The target was a glyoxalase-like domain-containing protein from Micrococcales.

Target sequence: MASVLAGLDHIQLPVTDLAASSAWYERLLGFRVLTDYGSSAMLRAEGGPDLMLWEAPGHSPMKLMVSGEERPVFFLRTTEIHALAERFAAEGVDVESFDDGGFALFLKFFDPDGTLLGLIQHAA

Starting nanobody (VHH), numbered sequentially along the chain: QLQLVESGGGLVQAGGSMRLSCAASRNIANYISGWHRQAPGKQRELVAKIEGDSTSYADSVKGRFTISRDNTKNTVYLQMNSLKVEDTAVYYCAADDEYNADGYWGQGTQVTVSS

The two are predicted to dock like this:
Amino acid sequence: MASVLAGLDHIQLPVTDLAASSAWYERLLGFRVLTDYGSSAMLRAEGGPDLMLWEAPGHSPMKLMVSGEERPVFFLRTTEIHALAERFAAEGVDVESFDDGGFALFLKFFDPDGTLLGLIQHAA
Amino acid sequence: QLQLVESGGGLVQAGGSMRLSCAASRNIANYISGWHRQAPGKQRELVAKIEGDSTSYADSVKGRFTISRDNTKNTVYLQMNSLKVEDTAVYYCAADDEYNADGYWGQGTQVTVSS
């Protein structure tokens, strides 16, 4: 049976400073701004769904809590995880962990608002 | 937490066979599971993996090694046939709930293939 959904279109995140966060996502993760709507912006990476940032001053970061443990709200796929890890270290990005799970590499890190995100690199 | 315990390693003559077992402390049917090995002075390398009904192997072991599992015993197996001296290594079981970024490793079992 063919799927009735064509895919996940976009994910939304609150940020406290849209211009600063958009620039951060461009510089550190290689997103590009497709459209700036003033109070929100749509960003795109090479693949996957788009990312919409919403300016929400004073808003707490989005959190995924499972059994008292914070987990990344989503993962970004890459084939260059070691290069990103080096960039993150050089730029002072808050890295929670960088692990080899045996079948993929995982890097968990915080964006400027404290939202926990993940990078995943599947084994070749 | 998930614990993995390897067994079945030891000394075997070149051309011989050996079966490794990896007992998991709970059900891992939904995990990617498999075997890595590390020979002296070399980096750890993926040997075989099983995910659902799909299996894959390193080129160096294709046709000689077979990964399988028994979900009723929470156990993953590596059947190693036509063993060569270059198969000598510590073999590690790994299991990973890749979507939750939870990877687990056993402590390893030594396999030594003598000529």
């Amino acid at each position: 049976m063919a799927s009735v959904l064509a895919g996940l279109d976009h994910i939304q995140l609150p940020v406290t400073d849209l211009a600063a966060s958009s620039a951060w996502y461009e510089r550190l993760l290689g997103f590009r701004v497709l459209t700036d709507y003033g109070s929100s912006a749509m960003l795109r990476a090479e693949g996957g769904p788009d990312l919409m940032l919403w300016e929400a001053p004073g808003h707490s970061p989005m959190k995924l809590m499972v059994s008292g443990e914070e987990r990344p709200v989503f993962f970004l796929r890459t084939t260059e995880i070691h290069a990103l890890a080096e960039r993150f270290a050089a730029e002072g990005v808050d890295v929670e962990s960088f692990d080899d799970g045996g079948f993929a590499l995982f890097l968990k890190f915080f964006d400027p608002d404290g939202t926990l995100l993940g990078l995943i690199q599947h084994a070749a | 937490q998930l614990q993995l315990v390897e067994s079945g390693g030891g000394l075997v003559q070149a051309g011989g066979s050996m079966r490794l077992s990896c007992a998991a402390s709970r059900n891992i049917a939904n995990y990617i599971s498999g075997w890595h090995r590390q020979a002296p002075g070399k980096q750890r390398e993926l040997v075989a993996k099983i995910e659902g009904d799909s299996t894959s192997y390193a080129d160096s072991v294709k046709g000689r090694f077979t990964i399988s599992r028994d979900n009723t015993k929470n156990t993953v197996y590596l059947q190693m046939n036509s063993l060569k001296v270059e198969d000598t290594a510590v073999y590690y079981c790994a299991a990973d709930d890749e979507y939750n970024a939870d990877g687990y490793w056993g402590q390893g079992t030594q396999v030594t293939v003598s000529s």

Structures and outcomes alike were computed, so every statement about binding is an inference from models rather than a measurement.

## Mutant 1: Tyr99 and Ala101

The first mutant changed Tyr99 to Val and Ala101 to Trp in the binder's CDR3. Tyr99 had no stable contact with the target, whereas Ala101 rested against target Phe75 and Phe106. Predicted binding was weaker, and the starting design remained the incumbent. No reliable complex emerged, perhaps because an indole ring could not fit where a methyl group had met the two aromatic residues.

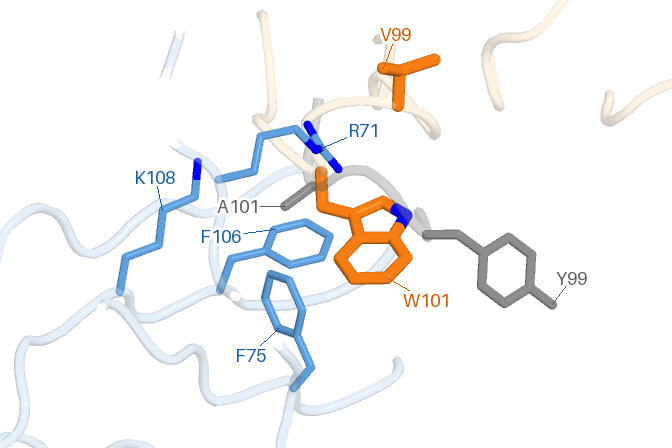
Ala101 to Trp and Tyr99 to Val, with old side chains in gray, new ones in orange, and target Arg71, Phe75, Phe106 and Lys108 in blue. Each close-up shows one of several predicted models, with close polar atoms joined by dashes; the text follows the consensus of the predictions, so the two can differ.

## Mutant 2: Ser33 and Ala95

Ser33 to Val in CDR1 was paired with Ala95 to Phe in CDR3. Both original residues grazed target Phe103, and Ala95 also brushed target Gly101. Predicted affinity decreased sharply. The binder could not be placed with confidence, and the larger side chains may have distorted its own structure beside the interface.

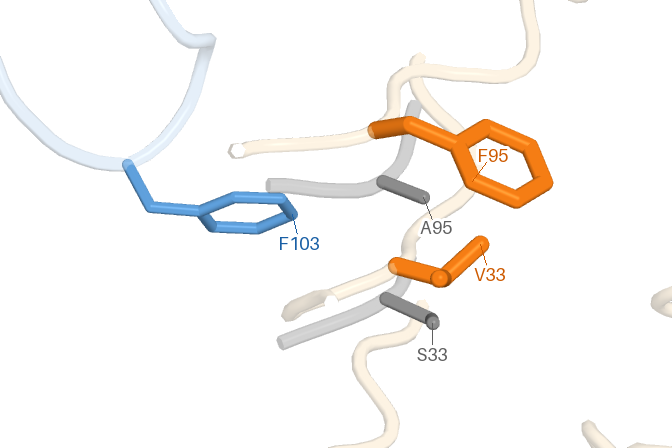
Ala95 to Phe and Ser33 to Val, with target Phe103.

## Mutant 3: Asp96 and Tyr99

This mutant combined Asp96 to Gln with Tyr99 to Arg in CDR3. Asp96 lay against target Phe103 and Phe106, while Tyr99 had no steady partner. The mutant was far superior by the score and became the incumbent.

Gln96 contacted target Gly101, Phe103, Ala104 and Phe106, and hydrogen-bonded to the backbone of Phe103 and Ala104. Arg99 only skimmed target Arg71. Backbone hydrogen bonds also appeared from binder Asn100 to target Lys108 and from binder Gly103 to target Asp99. A longer, neutral amide probably reached the target backbone while removing a charge from aromatic surroundings, although the two mutations' contributions could not be separated.

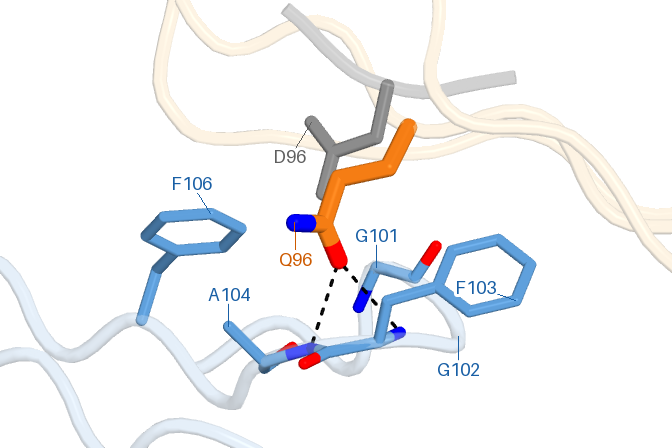
Asp96 to Gln, with target Gly101, Gly102, Phe103, Ala104 and Phe106.

## Mutant 4: Arg99 and Gly103

Arg99 to Glu and Gly103 to Asn altered CDR3, where Arg99 brushed target Arg71 and the Gly103 backbone hydrogen-bonded to target Asp99. Predicted binding was much weaker.

Glu99 found no stable partner, and Asn103 leaned on target Asp99 and Phe106 without the former hydrogen bond. Binder Gln96 and Trp105 lost their bonds to the backbone of target Phe103 and Asp100, respectively. A side chain at binder position 103 may have disturbed this network, and a new salt bridge from binder Asp102 to target Lys108 apparently did not compensate.

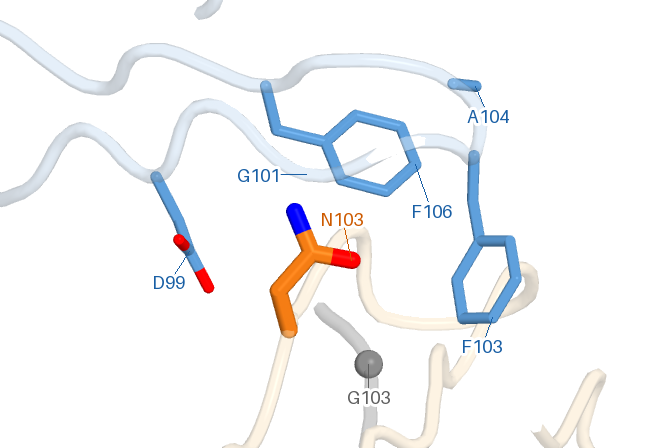
Gly103 to Asn, with target Asp99, Gly101, Phe103, Ala104 and Phe106.

## Mutant 5: Lys49 and Arg99

Lys49 to Val in CDR2 accompanied Arg99 to Pro. Lys49 packed against target Phe103, and Arg99 lightly touched target Arg71. The mutant proved far inferior by the score. Val49 still met target Phe103, but Pro99 had no lasting contact. Binder Gly103 lost its bond to target Asp99, while binder Asp102 gained a salt bridge to target Lys108. Proline may have constrained CDR3 unfavorably, or valine may have covered the aromatic ring less well than lysine's long chain.

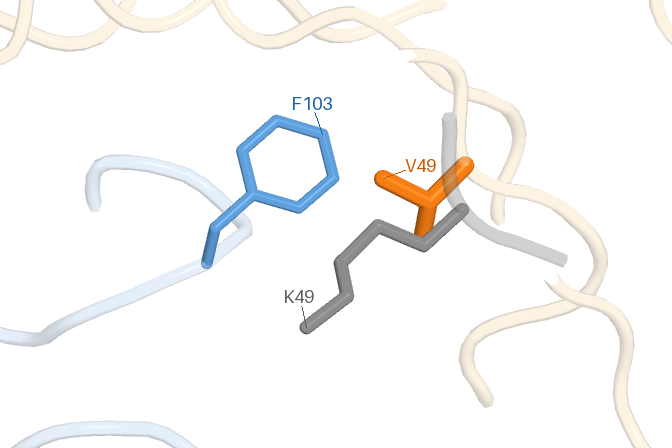
Lys49 to Val, with target Phe103.

## Mutant 6: Ala95 and Asp102

Ala95 to Ser and Asp102 to Phe replaced two loosely engaged CDR3 residues. Both grazed target Gly101, and Asp102 also skimmed target Asp99 and Phe106. Predicted affinity increased, and both mutations passed into the new incumbent. Ser95 kept the same faint contact, while Phe102 settled against target Asp99. Removing a carboxylate near that acidic residue may have relieved repulsion, though a contribution from serine could not be excluded.

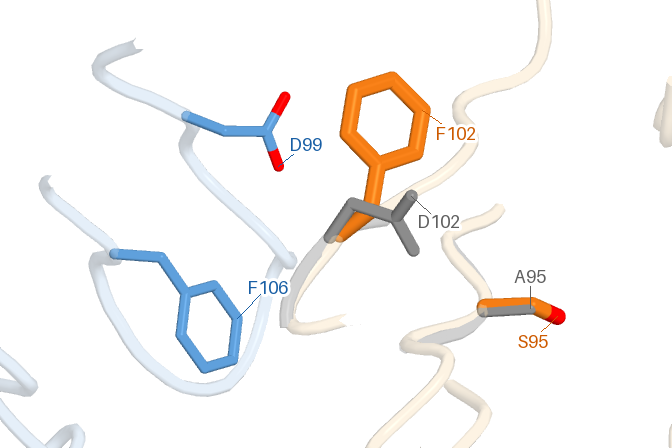
Asp102 to Phe and Ala95 to Ser, with target Asp99 and Phe106.

## Mutant 7: Ile32 and Arg99

Ile32 to Leu in CDR1 was combined with Arg99 to Gln. Ile32 sat against target Phe103, and Arg99 just reached target Arg71. A large decrease in predicted affinity followed. No dependable binding geometry was available to explain it, but either altered branching beside the aromatic ring or the lost positive charge could have mattered.

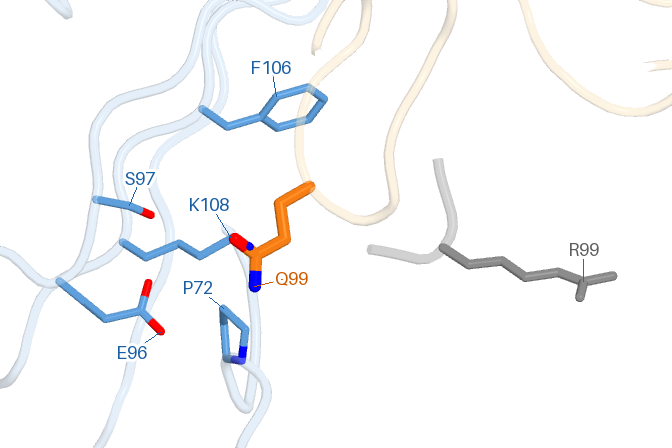
Arg99 to Gln, overlaid on the incumbent's pose, with target Pro72, Glu96, Ser97, Phe106 and Lys108.

## Mutant 8: Phe102 and Gly103

Phe102 to Asn and Gly103 to Asn changed adjacent CDR3 residues that engaged target Asp99, through packing and a backbone hydrogen bond respectively. By the score, this mutant was far inferior. Its position on the target was uncertain. As in mutant 4, the loop may have needed glycine's small size or backbone freedom.

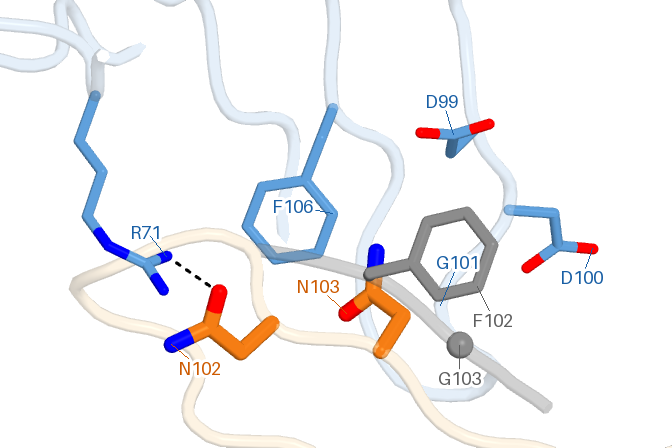
Gly103 to Asn and Phe102 to Asn, with target Arg71, Asp99, Asp100, Gly101 and Phe106.

## Mutant 9: Asn100 and Phe102

The CDR3 mutations here were Asn100 to Ile and Phe102 to Glu. Asn100 hydrogen-bonded to target Arg71 and, through its backbone, to target Lys108, while Phe102 rested on target Asp99. Predicted binding was essentially unchanged, and the incumbent was retained. Ile100 packed against target Arg71 and kept the backbone bond, while Glu102 only grazed target Asp99, Phe106 and Lys108. Both positions seemed tolerant, although opposing effects might have cancelled.

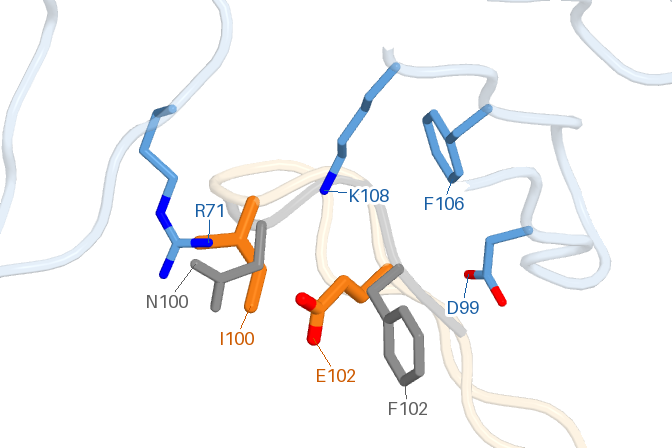
Asn100 to Ile and Phe102 to Glu, with target Arg71, Asp99, Phe106 and Lys108.

## Mutant 10: Gln96 and Arg99

Gln96 to Asn shortened the side chain that bonded to the backbone of target Phe103 and Ala104, and Arg99 to Glu reversed a charge beside target Arg71. Predicted affinity decreased substantially. Asn96 still touched target Gly101, Phe103 and Phe106 but formed neither hydrogen bond, and Glu99 made only marginal contact with target Arg71. The shorter amide probably could not reach the backbone, and the charge reversal may have added to the cost.

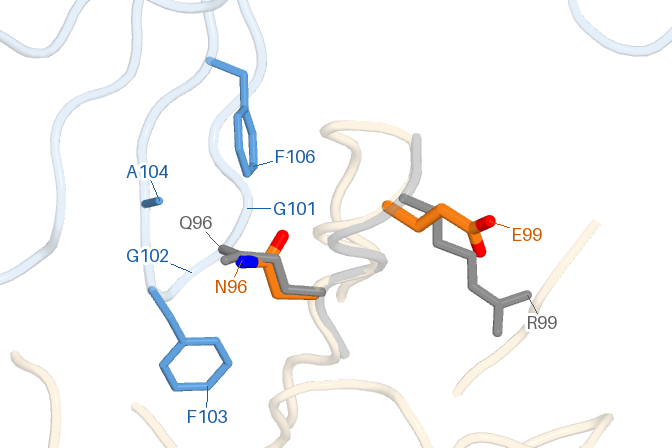
Gln96 to Asn and Arg99 to Glu, with target Gly101, Phe103, Ala104 and Phe106.

## Mutant 11: Gln96 and Ala101

Gln96 to Met came with Ala101 to Asp. The glutamine bonded to the backbone of target Phe103 and Ala104, and the alanine lay against target Phe75 and Phe106. The mutant was inferior by the score.

Met96 preserved most of the packing but neither hydrogen bond. Asp101 stayed against both rings and formed salt bridges with target Arg71 and Lys108, while binder Asn100 lost its bonds to those same residues. The new ion pairs thus appeared to displace existing interactions, and a charge beside aromatic rings may have been costly to desolvate.

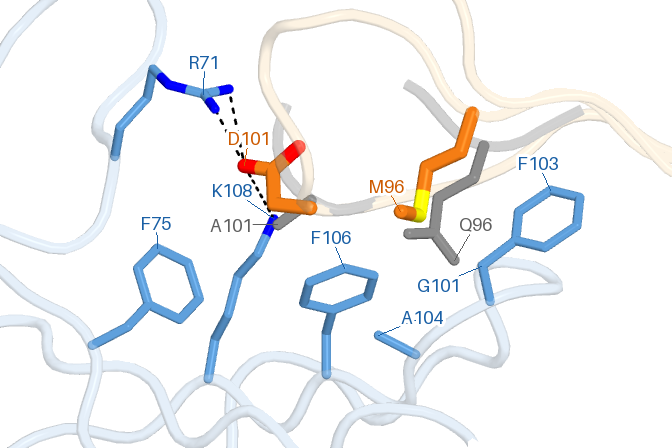
Gln96 to Met and Ala101 to Asp, with target Arg71, Phe75, Phe103, Ala104, Phe106 and Lys108.

## Mutant 12: Gln96 and Ala101

Gln96 to Leu and Ala101 to Val placed branched hydrocarbons where the incumbent bonded to the target backbone and touched target Phe75 and Phe106, respectively. Predicted binding became far weaker, and no trustworthy complex was obtained. Leucine could not supply glutamine's side-chain hydrogen bonds, and valine may have crowded the aromatic pair.

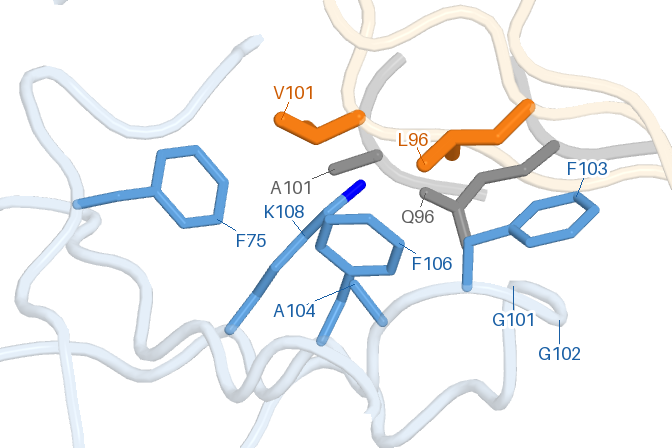
Gln96 to Leu and Ala101 to Val, with target Phe75, Phe103, Ala104 and Phe106.

## Mutant 13: Gly34 and Ala94

Gly34 to Arg in CDR1 and Ala94 to Phe in CDR3 enlarged two residues near target Phe103, which the glycine brushed and the alanine packed against. The result was far inferior by the score. The binding mode was unresolved, but the added bulk plausibly filled the space that the target's ring had occupied.

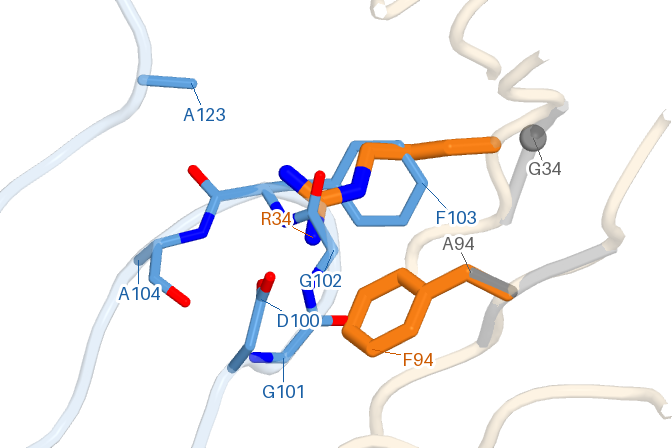
Ala94 to Phe and Gly34 to Arg, overlaid on the incumbent's pose, with target Asp100 through Ala104.

## Mutant 14: Ser33 and Ala101

Ser33 to Gly removed a side chain from a residue grazing target Phe103, and Ala101 to Ser added a hydroxyl at the contact with target Phe75 and Phe106. Predicted affinity decreased steeply, leaving no reliable contacts to inspect. Glycine may have loosened CDR1, or the hydroxyl may have suited the nonpolar patch poorly.

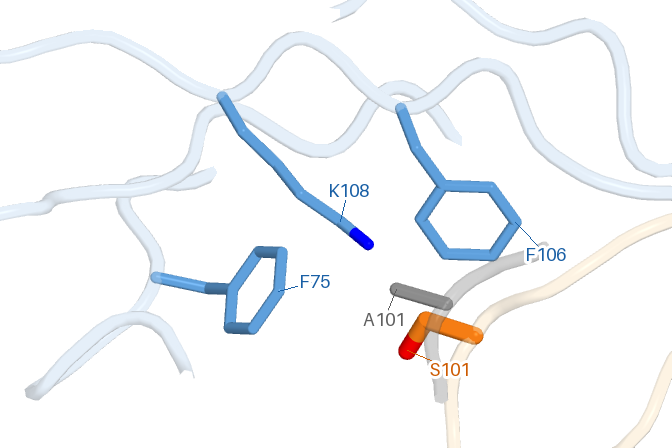
Ala101 to Ser, overlaid on the incumbent's pose, with target Phe75, Phe106 and Lys108.

## Mutant 15: Ile32 and Gly103

This mutant carried Ile32 to Tyr and Gly103 to Tyr. Ile32 contacted target Phe103, and the Gly103 backbone bonded to target Asp99. Predicted binding was much weaker than the incumbent's. The binder had no convincing placement, possibly because one or both sites lacked room for a phenol ring.

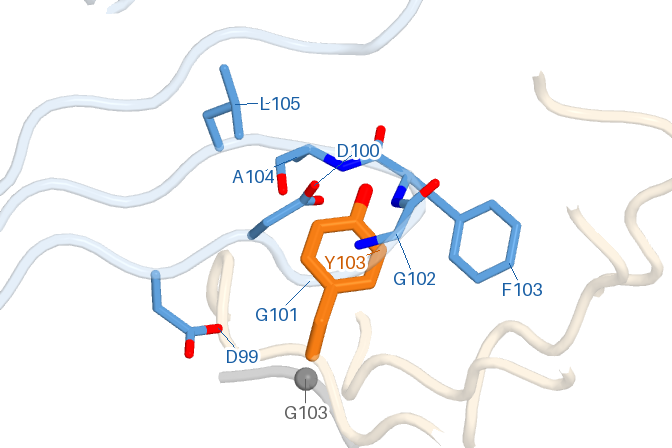
Gly103 to Tyr, overlaid on the incumbent's pose, with target Asp99 through Leu105.

## Mutant 16: Gln96 and Phe102

Gln96 to Val was paired with Phe102 to Glu. Gln96 held the backbone of target Phe103 and Ala104, and Phe102 leaned on target Asp99. Predicted affinity decreased. Val96 met target Gly101, Phe103 and Phe106 without hydrogen bonds, and Glu102 merely skimmed target Asp99 and Phe106. In the binder framework, His36 lost its bond to the backbone of target Gly102, while Trp105 gained contact with target Gly101. Because Glu102 had been tolerated in mutant 9, the missing glutamine was the likelier cause.

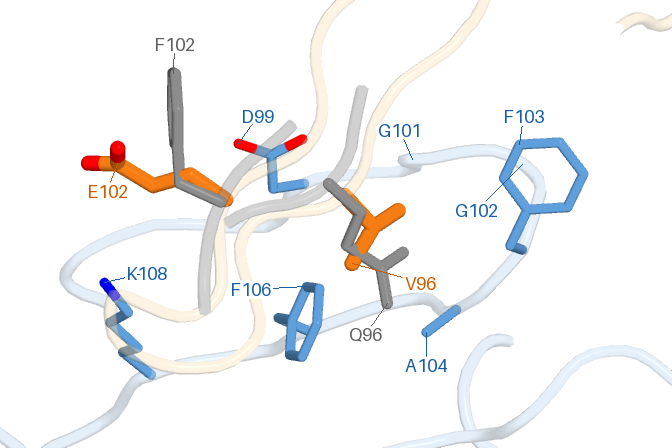
Gln96 to Val and Phe102 to Glu, with target Asp99, Gly102, Phe103, Ala104 and Phe106.

## Mutant 17: Ser33 and Gly103

Ser33 to Leu and Gly103 to Arg replaced residues that, respectively, brushed target Phe103 and made a backbone bond to target Asp99. The mutant was greatly inferior by the score. Its contacts could not be assigned reliably, but the result agreed with earlier signs that these positions tolerated little change.

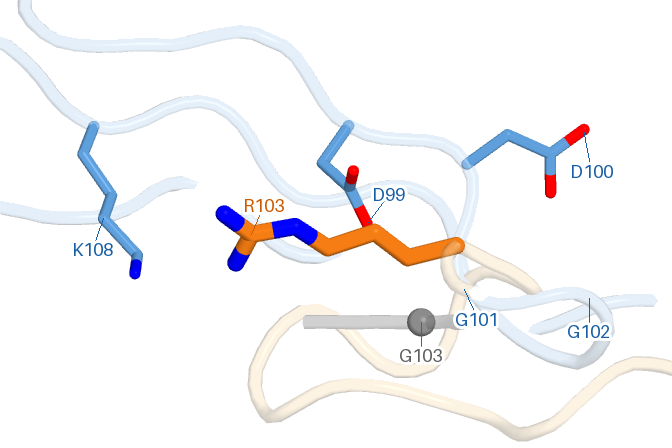
Gly103 to Arg, overlaid on the incumbent's pose, with target Asp99 through Gly102 and Lys108.

## Mutant 18: Gln96 and Phe102

Gln96 to Tyr exchanged the amide bonded to target Phe103 and Ala104 for a ring, while Phe102 to Asp restored the starting residue at the contact with target Asp99. Predicted binding was far weaker, with no well-defined complex. Tyrosine may have been too bulky for the glutamine site, and aspartate may have renewed repulsion between the acids.

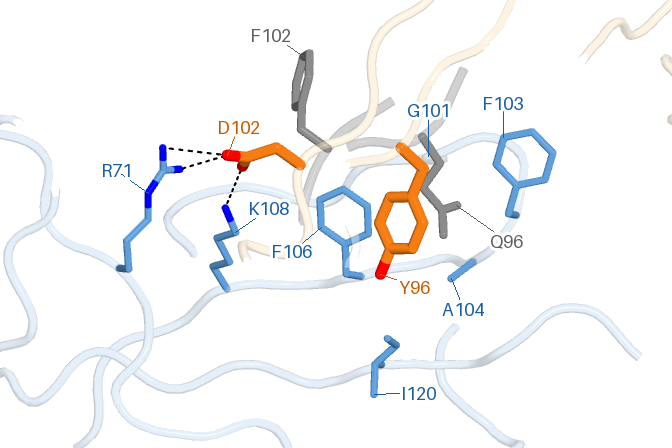
Gln96 to Tyr and Phe102 to Asp, with target Arg71, Gly101, Phe103, Ala104, Phe106 and Lys108.

## Mutant 19: Asn100 and Phe102

Asn100 to Arg was combined with Phe102 to Asn. Asn100 bonded to target Arg71 and Lys108, and Phe102 lay against target Asp99. Predicted binding was stronger, and this mutant became the incumbent.

Arg100 formed a salt bridge with target Glu69 and kept the backbone bond to target Lys108, to which the backbone of binder Ala101 now also bonded. Asn102 maintained the packing against target Asp99, so that contact did not require a ring. The new interactions plausibly outweighed the proximity of Arg100 to the like-charged target Arg71, although neither mutation was tested alone.

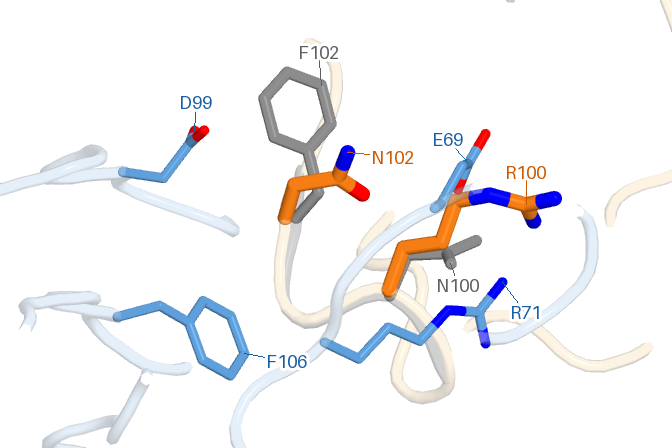
Asn100 to Arg and Phe102 to Asn, with target Glu69, Arg71, Asp99 and Phe106.

## The resulting design and the target's preferences

Mutant 19 was the best design overall, far superior to the start by the score and with a confidently predicted interface. It differed from the start by Ala95 to Ser, Asp96 to Gln, Tyr99 to Arg, Asn100 to Arg and Asp102 to Asn.

Final sequence: QLQLVESGGGLVQAGGSMRLSCAASRNIANYISGWHRQAPGKQRELVAKIEGDSTSYADSVKGRFTISRDNTKNTVYLQMNSLKVEDTAVYYCASQDERRANGYWGQGTQVTVSS

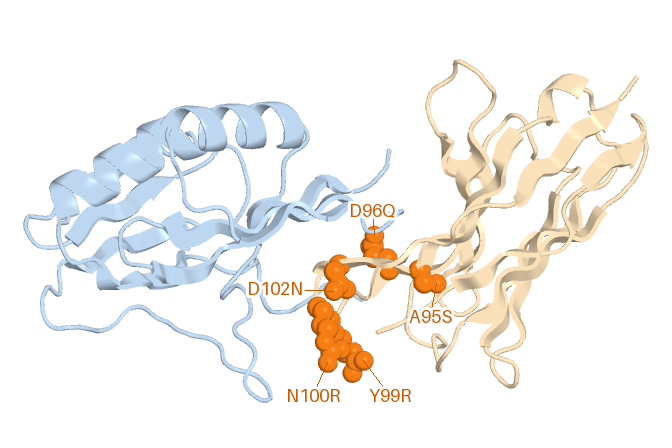
The whole final complex, with the target in pale blue, the binder in pale orange and side chains that differ from the start as orange spheres.

The predictions favored a binder that surrounded the target's loop residue Phe103 with Ile32, His36, Leu46, Lys49 and a small Ala94, while framework His36 and Trp105 bonded to the backbone of target Gly102 and Asp100. At binder position 96 they favored glutamine, a neutral amide long enough to reach the target backbone, and at 101 a small, nonpolar alanine against target Phe75 and Phe106.

Arginine at binder position 100, within reach of target Glu69, and a neutral residue at 102, beside target Asp99, completed the preferred interface, though both positions allowed some variety. Binder Arg99, whose backbone bonded to target Arg71 in the final model, also seemed worth keeping, since every mutant that replaced it was far inferior, for reasons its contacts did not explain.

The predictions disfavored added bulk at binder positions 34, 94 and 101, polar groups at 101, and replacement of binder Ile32, Ser33, Gln96 or Gly103, although each of these inferences rested on paired mutations. Salt bridges gained while backbone hydrogen bonds were lost consistently accompanied weaker predicted binding.